User: What is the target, and where does the binder sit?

Advisor: It is a STAS domain-containing protein from Pseudonocardiaceae. The binder, a nanobody, sits against a helix, the loop that follows it and a nearby strand.

User: Here are the sequences, numbered sequentially rather than by an antibody scheme.

Target: MTLYTKVEMDDDEATVTLTGYAGQEAVLTLDQLISAVALLPVRRLVFDLERLTALPSAGIRSLLMAHQTAGPGLRIEITGARGAVAETIQLSGFSGVSAPPIALVA

Starting binder: QVQLVESGGGLVQAGGSLRLSCAVSGRSSEAYVSGWFRQAPGKEREFVAGIISIVDVTYVADSAKGRFTISRDNAKNSVYLQMDSLKPEDTALYYCAAVDIKRARGIFSEKAYEYWGQGTQVTVSS

Folding the sequences together gives this model.
């Protein structure tokens, strides 16, 4: 089971594509990746989860913490989440986010 | 404990090239934001180049754009600064710096970095 990641930058937008399976073994890598992309000089950060089949809740918590640290100049958007991944995002307390909120796009 | 050891400095004529190396001991260099800073006599230490290793994104200061390239080699746990088309104003003590990606809050300020090497001298003669 393998997690593949890709980061693409275009002007003031970064897209992070997560593909495959992110189990407990991927938590450190996800935390580091999320910390890294939050440093990028972009105004919009999109996590494309369309091809992701599993996501540990610790990965979502890392995203929420990085969003709070990055401040109001960065908009974070999650697209393509479905199944167990979407459920994990909803159960992780996503709705209690700081401003600006993380946008969840089906 | 993380230690940074710079090498590759020296005396070079204007227009010449040097490659600085920064060996990272302890943990993997992939877990860090790494940077090169320089300090000329009587001046403050200034950002030269930085790399976010896990996503392989690089930044180079305007004064060095097109002349300097930062890179990494994970197998050797090292970060490099390739310096081409050197000018006398590039003369300075060059420092390698690093910070764990999870604690990083920026790239360009020396205050963002926790670990520092002792520096390697670069002298560019006319």
């Amino acid at each position: 089971m393998t997690l593949y990641t890709k980061v693409e930058m275009d002007d003031d937008e970064a897209t992070v594509t997560l593909t495959g399976y992110a189990g407990q073994e991927a938590v450190l890598t996800l935390d580091q990746l999320i910390s890294a992309v939050a440093l990028l000089p972009v105004r919009r950060l999109v996590f494309d989860l369309e091809r992701l089949t599993a996501l540990p809740s610790a990965g979502i918590r890392s995203l929420l913490m990085a969003h709070q640290t990055a401040g109001p100049g960065l908009r974070i958007e999650i697209t393509g989440a479905r199944g167990a991944v979407a459920e994990t995002i909803q159960l992780s307390g996503f709705s209690g986010v700081s401003a600006p909120p993380i946008a969840l796009v089906a | 404990q993380v230690q940074l050891v710079e090498s590759g400095g020296g005396l070079v004529q204007a227009g010449g090239s040097l490659r600085l190396s920064c060996a990272v001991s302890g943990r993997s260099s992939e877990a860090y934001v790494s940077g090169w800073f320089r300090q000329a006599p009587g001046k403050e230490r200034e950002f030269v180049a930085g790399i976010i290793s896990i996503v392989d994104v690089t930044y180079v200061a305007d004064s060095a754009k097109g002349r300097f390239t930062i890179s990494r080699d994970n197998a050797k746990n090292s970060v490099y600064l390739q310096m081409d088309s050197l000018k006398p104003e590039d003369t300075a003590l060059y420092y390698c710096a690093a910070v764990d990606i999870k604690r990083a809050r920026g790239i360009f300020s020396e205050k963002a970095y926790e670990y520092w090497g002792q520096g390697t001298q670069v002298t560019v003669s006319s």

Advisor: All structures and binding effects here are a model's predictions, not measurements.

User: Step one is I52T+R105T+G106K. Binder Ile52, in CDR2, packs against target Ala36 and Leu39, while Arg105 and Gly106, in CDR3, graze Leu39. Does the variant bind more tightly?

Advisor: Yes, it is predicted to, and it becomes the running best. The pose shifts: Thr52 keeps only target Ala36, Thr105 brushes Ala38 and Leu39, and Lys106 lies against Leu39 and hydrogen-bonds to Ala38's backbone. Lysine may suit the exposed carbonyls at the helix end, but no change is isolated.

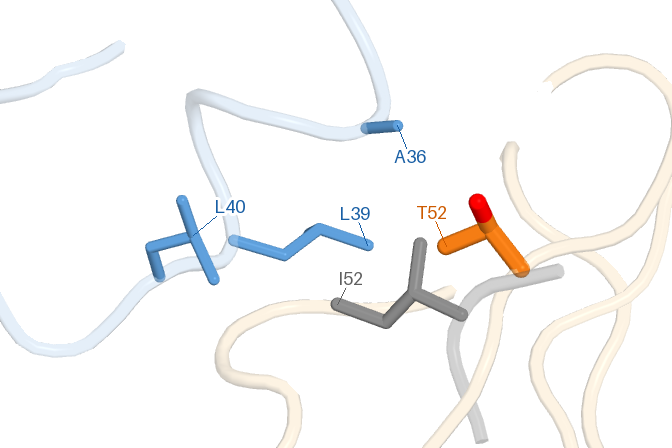
I52T beside target Ala36, Leu39 and Leu40, with the old side chain gray, the new orange and the target blue. Here and below, any dashes link polar atoms that lie close in one sampled model; the text goes by what most predictions agree on, which may be fewer bonds.

User: Next is V33S+V55W+A104S. Binder Val33, in CDR1, grazes target Leu39, Val55 meets Gln32 and Leu33, and Ala104 meets Leu39. Would the binder lose grip?

Advisor: Yes, its predicted grip loosens greatly, with no reliable pose. Tryptophan may crowd the helix, and the serines remove nonpolar surface.

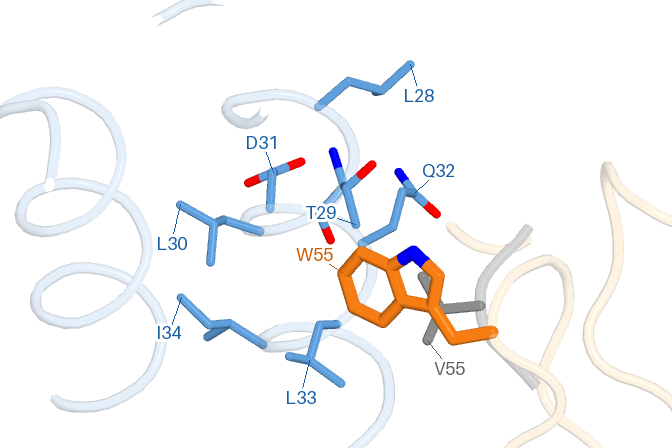
V55W laid onto the earlier pose, near target Gln32 and Leu33.

User: What would you expect from K102D+F108D? Binder Lys102 now has no steady partner, and Phe108 rests on target Pro41.

Advisor: Expect stronger binding, so both changes join the running best. Asp102 stays free, Asp108 still meets target Pro41, and binder Lys106 adds a hydrogen bond to target Leu40's backbone. CDR3 may settle more snugly.

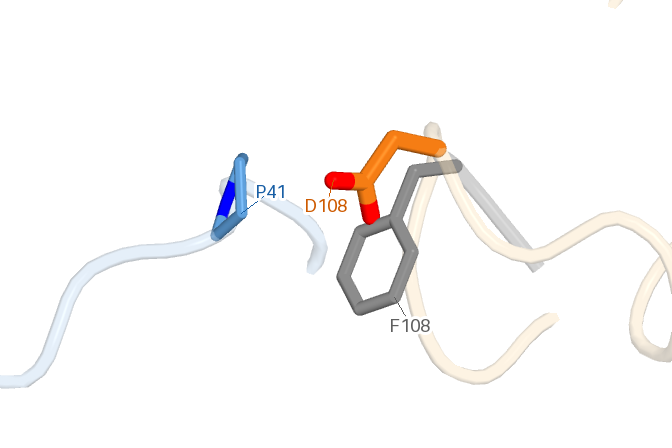
F108D beside target Pro41.

User: What consequence does I54P have? Binder Ile54 lies against target Gln32.

Advisor: Predicted binding becomes stronger, and Pro54 is carried forward. It touches the same residue, so the gain may come from proline stiffening CDR2 in a suitable shape.

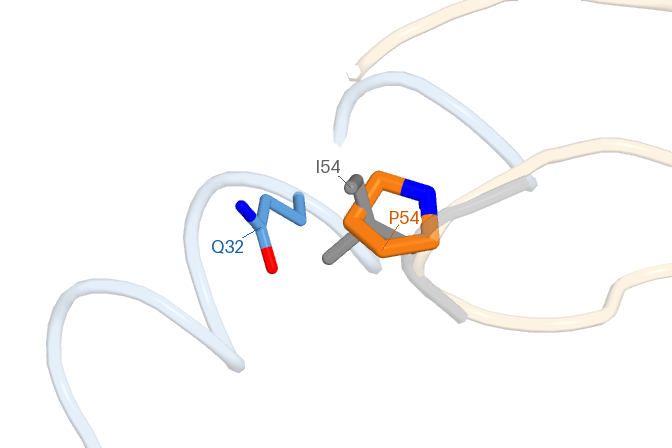
I54P beside target Gln32.

User: What's the verdict on I101V+T105E? Binder Ile101 covers target Ser35, Ala36 and Leu39; Thr105 brushes Ala38 and Leu39.

Advisor: Neutral in the model, so the running best stays. Val101 only grazes target Ser35, and Glu105 Leu39, suggesting some slack at these positions.

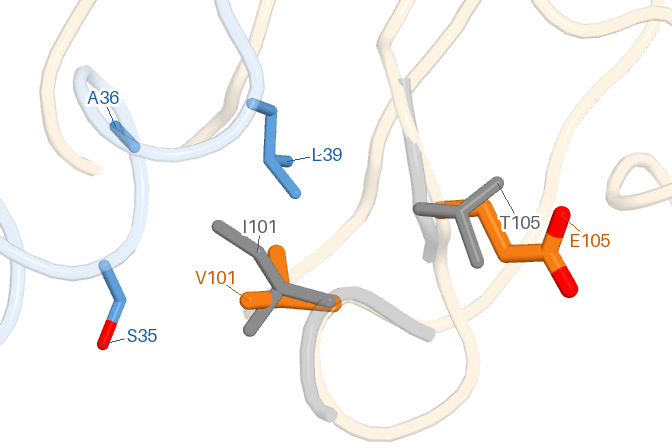
I101V+T105E near target Ser35, Ala36 and Leu39.

User: Is V33W+Y59Q+K106S beneficial? Binder Val33 grazes target Leu39, Tyr59 spans Met9, Leu40 and Pro41, and Lys106 bonds to the Ala38 and Leu40 backbones.

Advisor: No, it is predicted to be very detrimental, leaving no trustworthy pose. Losing both the ring and lysine's reach may be responsible, as may the added bulk.

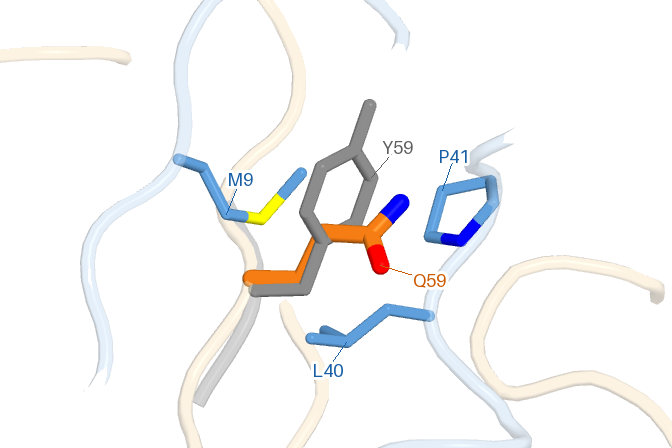
Y59Q laid onto the earlier pose, near target Met9, Leu40 and Pro41.

User: Does Y59M+I101L+A104T bind more tightly? Binder Tyr59 covers the target's Met9 patch, Ile101 its helix and Ala104 its Leu39.

Advisor: No, predicted binding is weaker. Met59 keeps only target Pro41, Leu101 only Ser35, and Thr104 stays on Leu39. Binder Lys106 loses its backbone bonds, so CDR3 may be displaced.

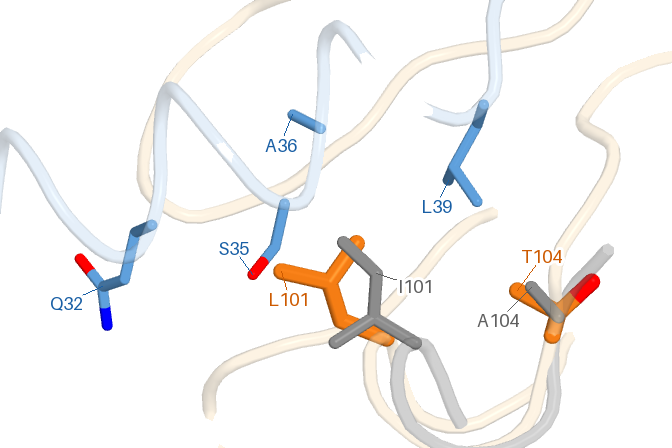
I101L+A104T near target Ser35, Ala36 and Leu39.

User: Would T52I+P54V loosen the grip? Binder Thr52 touches target Ala36, and Pro54 touches Gln32.

Advisor: Yes, sharply, in the model. Val54 keeps target Gln32 and Ile52 regains Leu39, but binder Val57 loses target Ala36 and Val37, and Tyr59 loses Leu40. The larger isoleucine may prop its neighbours away.

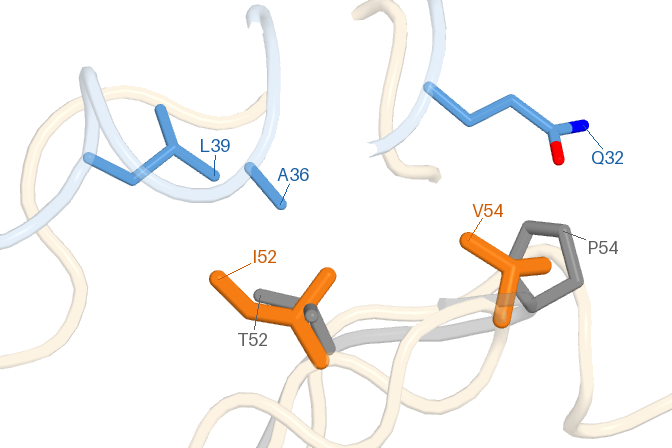
T52I+P54V near target Gln32, Ala36 and Leu39.

User: What would you expect from Y59Q alone, replacing the binder's ring on target Met9, Leu40 and Pro41?

Advisor: Weaker binding, likely. Gln59 retains only target Pro41, which binder Asp108 lets go. A flexible polar side chain probably covers this hydrophobic patch poorly.

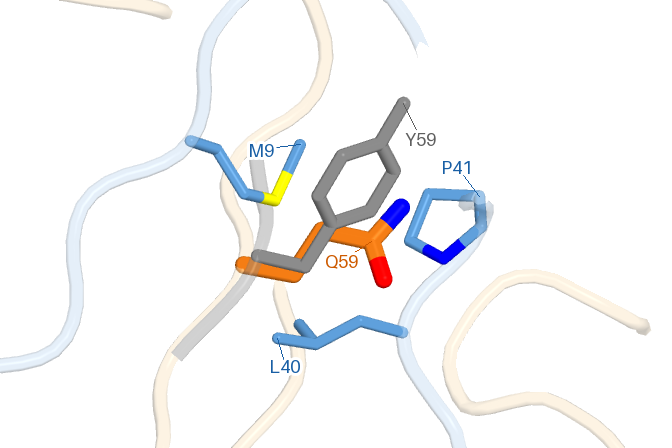
Y59Q near target Met9, Leu40 and Pro41.

User: What does Y59F+T105S+I107F do? Binder Tyr59 covers that patch, Thr105 skims target Ala38 and Leu39, and Ile107 packs against Leu39 with a backbone-to-backbone hydrogen bond.

Advisor: Predicted binding is about unchanged, and the running best stands. Phe59 keeps the whole patch, suggesting the hydroxyl is dispensable. Ser105 grazes target Leu39, while Phe107 preserves the backbone bond and adds Leu40.

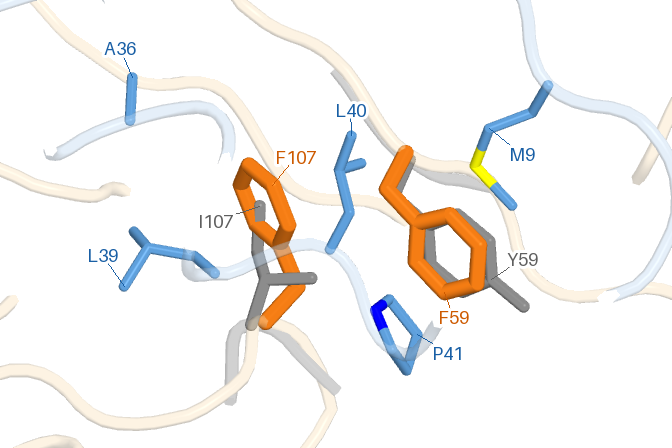
Y59F and I107F near target Met9, Leu39, Leu40 and Pro41.

User: What's the verdict on T52I+V57I+Y59W? Binder Thr52 meets target Ala36; Val57 meets Ala36, Val37 and Leu40; Tyr59 meets Met9, Leu40 and Pro41.

Advisor: Strongly unfavourable, as modelled. Ile52 adds target Leu39 and Trp59 adds Val42, but Ile57 keeps only Leu40, and CDR3 loses packing against Ser35 and Leu39. Together, the enlarged side chains probably overfill the interface.

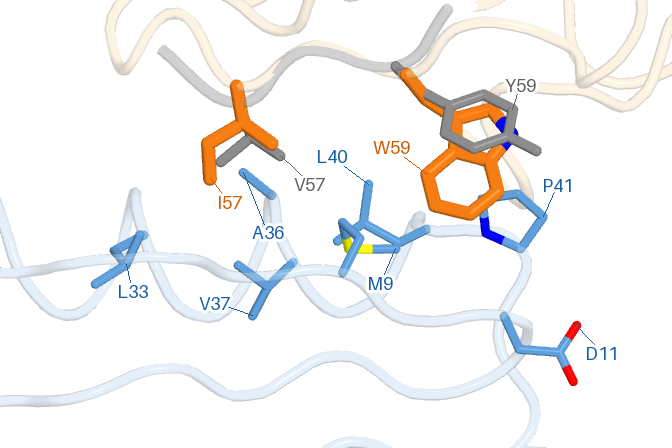
Y59W and V57I near target Met9, Ala36, Val37, Leu40 and Pro41.

User: Can T52I+P54S+I101Q be considered beneficial? Binder Thr52 touches target Ala36, Pro54 touches Gln32, and Ile101 touches Ser35, Ala36 and Leu39.

Advisor: No, predicted binding falls steeply. Ser54 and Gln101 merely skim the helix. Ile52 reaches target Leu39, and binder Val57 and Tyr59 lose the same contacts as in step eight, again suggesting a wedge.

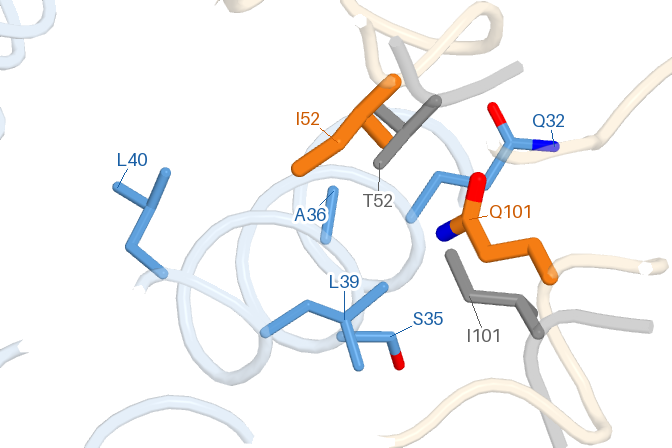
I101Q and T52I near target Ser35, Ala36 and Leu39.

User: Does Y59Q+K106W bind more tightly? It replaces the binder's ring on the target's Met9 patch and its lysine on the Ala38 and Leu40 backbones.

Advisor: No, predicted binding is far weaker. Both new residues touch only target Pro41. The drop exceeds that of Y59Q alone, probably because tryptophan cannot reproduce lysine's hydrogen bonds.

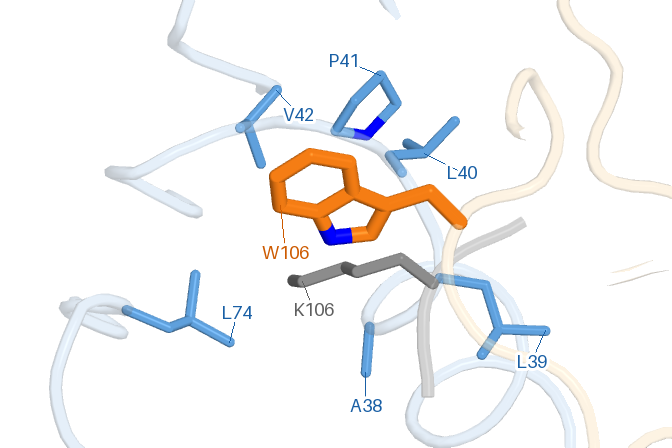
K106W near target Ala38, Leu39, Leu40 and Pro41.

User: Would S109R cost grip? Binder Ser109 has no stable target contact.

Advisor: Yes, a great deal, by prediction. Arg109 bonds to the backbones of target Ala38, Leu40, Val42 and Gly73, but the pose shifts. Binder Lys106 loses target Ala38, Val57 loses Ala36, and Ile101 loses Leu39. Arginine seems to compete for lysine's site, and the new contacts evidently don't compensate.

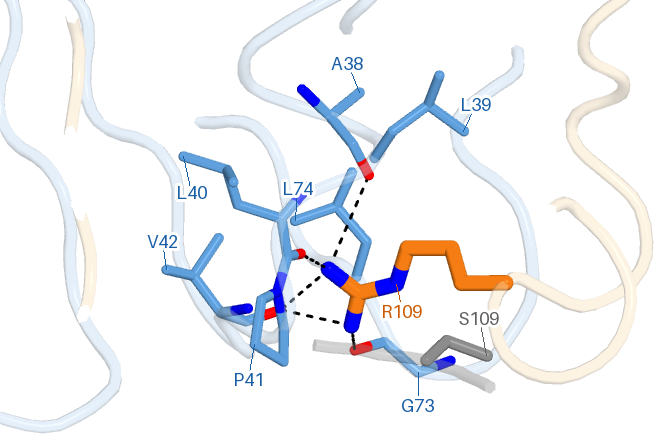
S109R with the old binder laid onto the new pose, near target Ala38, Leu40, Val42 and Gly73.

User: What would you expect from P54V+K106L? Binder Pro54 meets target Gln32, and Lys106 holds the backbone around Leu39.

Advisor: Expect weaker binding. Val54 keeps target Gln32, while Leu106, whose side chain cannot hydrogen-bond, just brushes Leu39, Leu40 and Pro41. Either change could contribute.

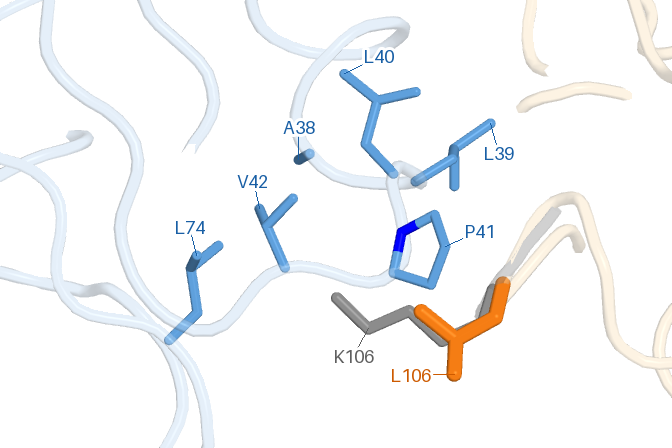
K106L near target Ala38, Leu39, Leu40 and Pro41.

User: And what consequence does P54V have alone, where the binder meets target Gln32?

Advisor: Predicted binding weakens. The contact persists, so loop rigidity again seems the likelier explanation. This change could account for the previous loss by itself, while the larger drop in step eight implicates Ile52.

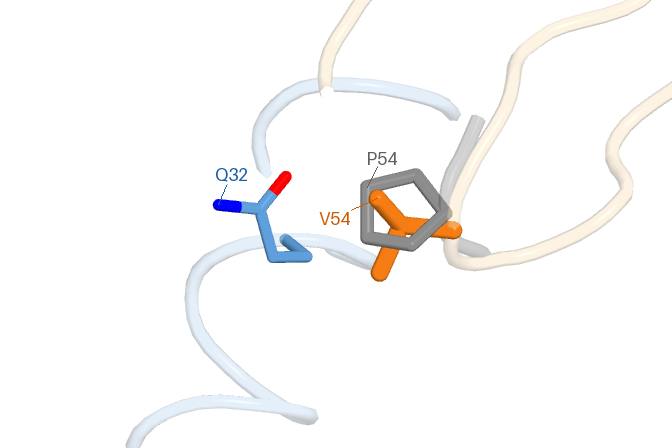
P54V beside target Gln32.

User: What's the verdict on V55G+I101V+D108S? Binder Val55 meets target Gln32 and Leu33, Ile101 covers the helix, and Asp108 touches Pro41.

Advisor: Very unfavourable in the model. Gly55 and Val101 make no lasting contact, though Ser108 keeps target Pro41. Since I101V was tolerated in step five, I suspect glycine, which removes packing and loosens the loop.

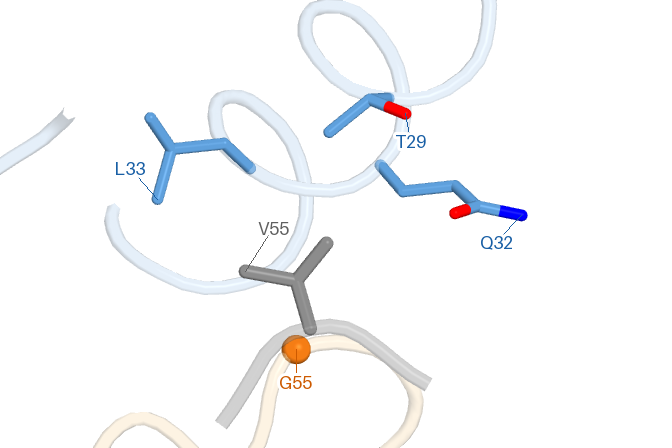
V55G near target Thr29, Gln32 and Leu33.

User: Is V57T+Y59M+A104S beneficial? Binder Val57 meets target Ala36, Val37 and Leu40, Tyr59 covers the Met9 patch, and Ala104 meets Leu39.

Advisor: No, it is predicted to be highly detrimental. Thr57 keeps only target Leu40, which Met59 loses. Ser104 stays on Leu39, but binder Lys106 no longer packs there. Added hydroxyls and a missing ring probably suit this nonpolar surface poorly.

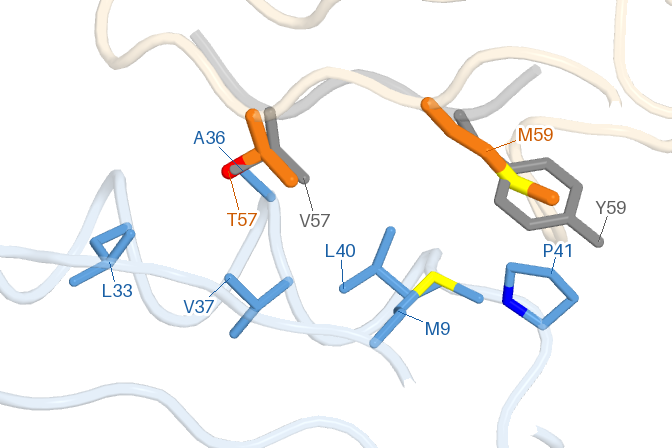
V57T and Y59M near target Met9, Ala36, Val37, Leu40 and Pro41.

User: Which design is best overall?

Advisor: The one from step four, carrying I52T+I54P+K102D+R105T+G106K+F108D. It is predicted to bind far better than the start, with a confidently modelled interface.

Final binder: QVQLVESGGGLVQAGGSLRLSCAVSGRSSEAYVSGWFRQAPGKEREFVAGITSPVDVTYVADSAKGRFTISRDNAKNSVYLQMDSLKPEDTALYYCAAVDIDRATKIDSEKAYEYWGQGTQVTVSS

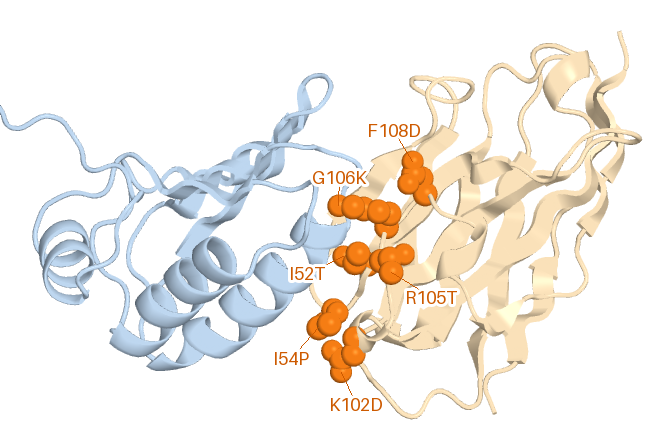
The final complex, with the target pale blue, the binder pale orange and side chains that differ from the start as orange spheres.

User: So what does this target want from a binder?

Advisor: The predictions favour compact side chains along its helix: binder Thr52 on target Ala36, rigid Pro54 on Gln32, Val55 on Gln32 and Leu33, and Val57 on Ala36, Val37 and Leu40. Binder position 59 wants a tyrosine or phenylalanine ring over target Met9, Leu40 and Pro41.

In CDR3, they favour nonpolar residues at 101, 104 and 107 around target Leu39, with 107 pairing to its backbone, and Lys106 donating hydrogen bonds to the Ala38 and Leu40 backbones. Position 105 appears tolerant, and aspartates at 102 and 108 help as a pair.

They argue against isoleucine at binder position 52, valine at 54, glutamine at 59, tryptophan at 106 and arginine at 109. Glycine or tryptophan at 55 and substitutions at 57 also look risky, though these appear only alongside other changes. Extra contacts seem a poor trade when they unseat the existing fit.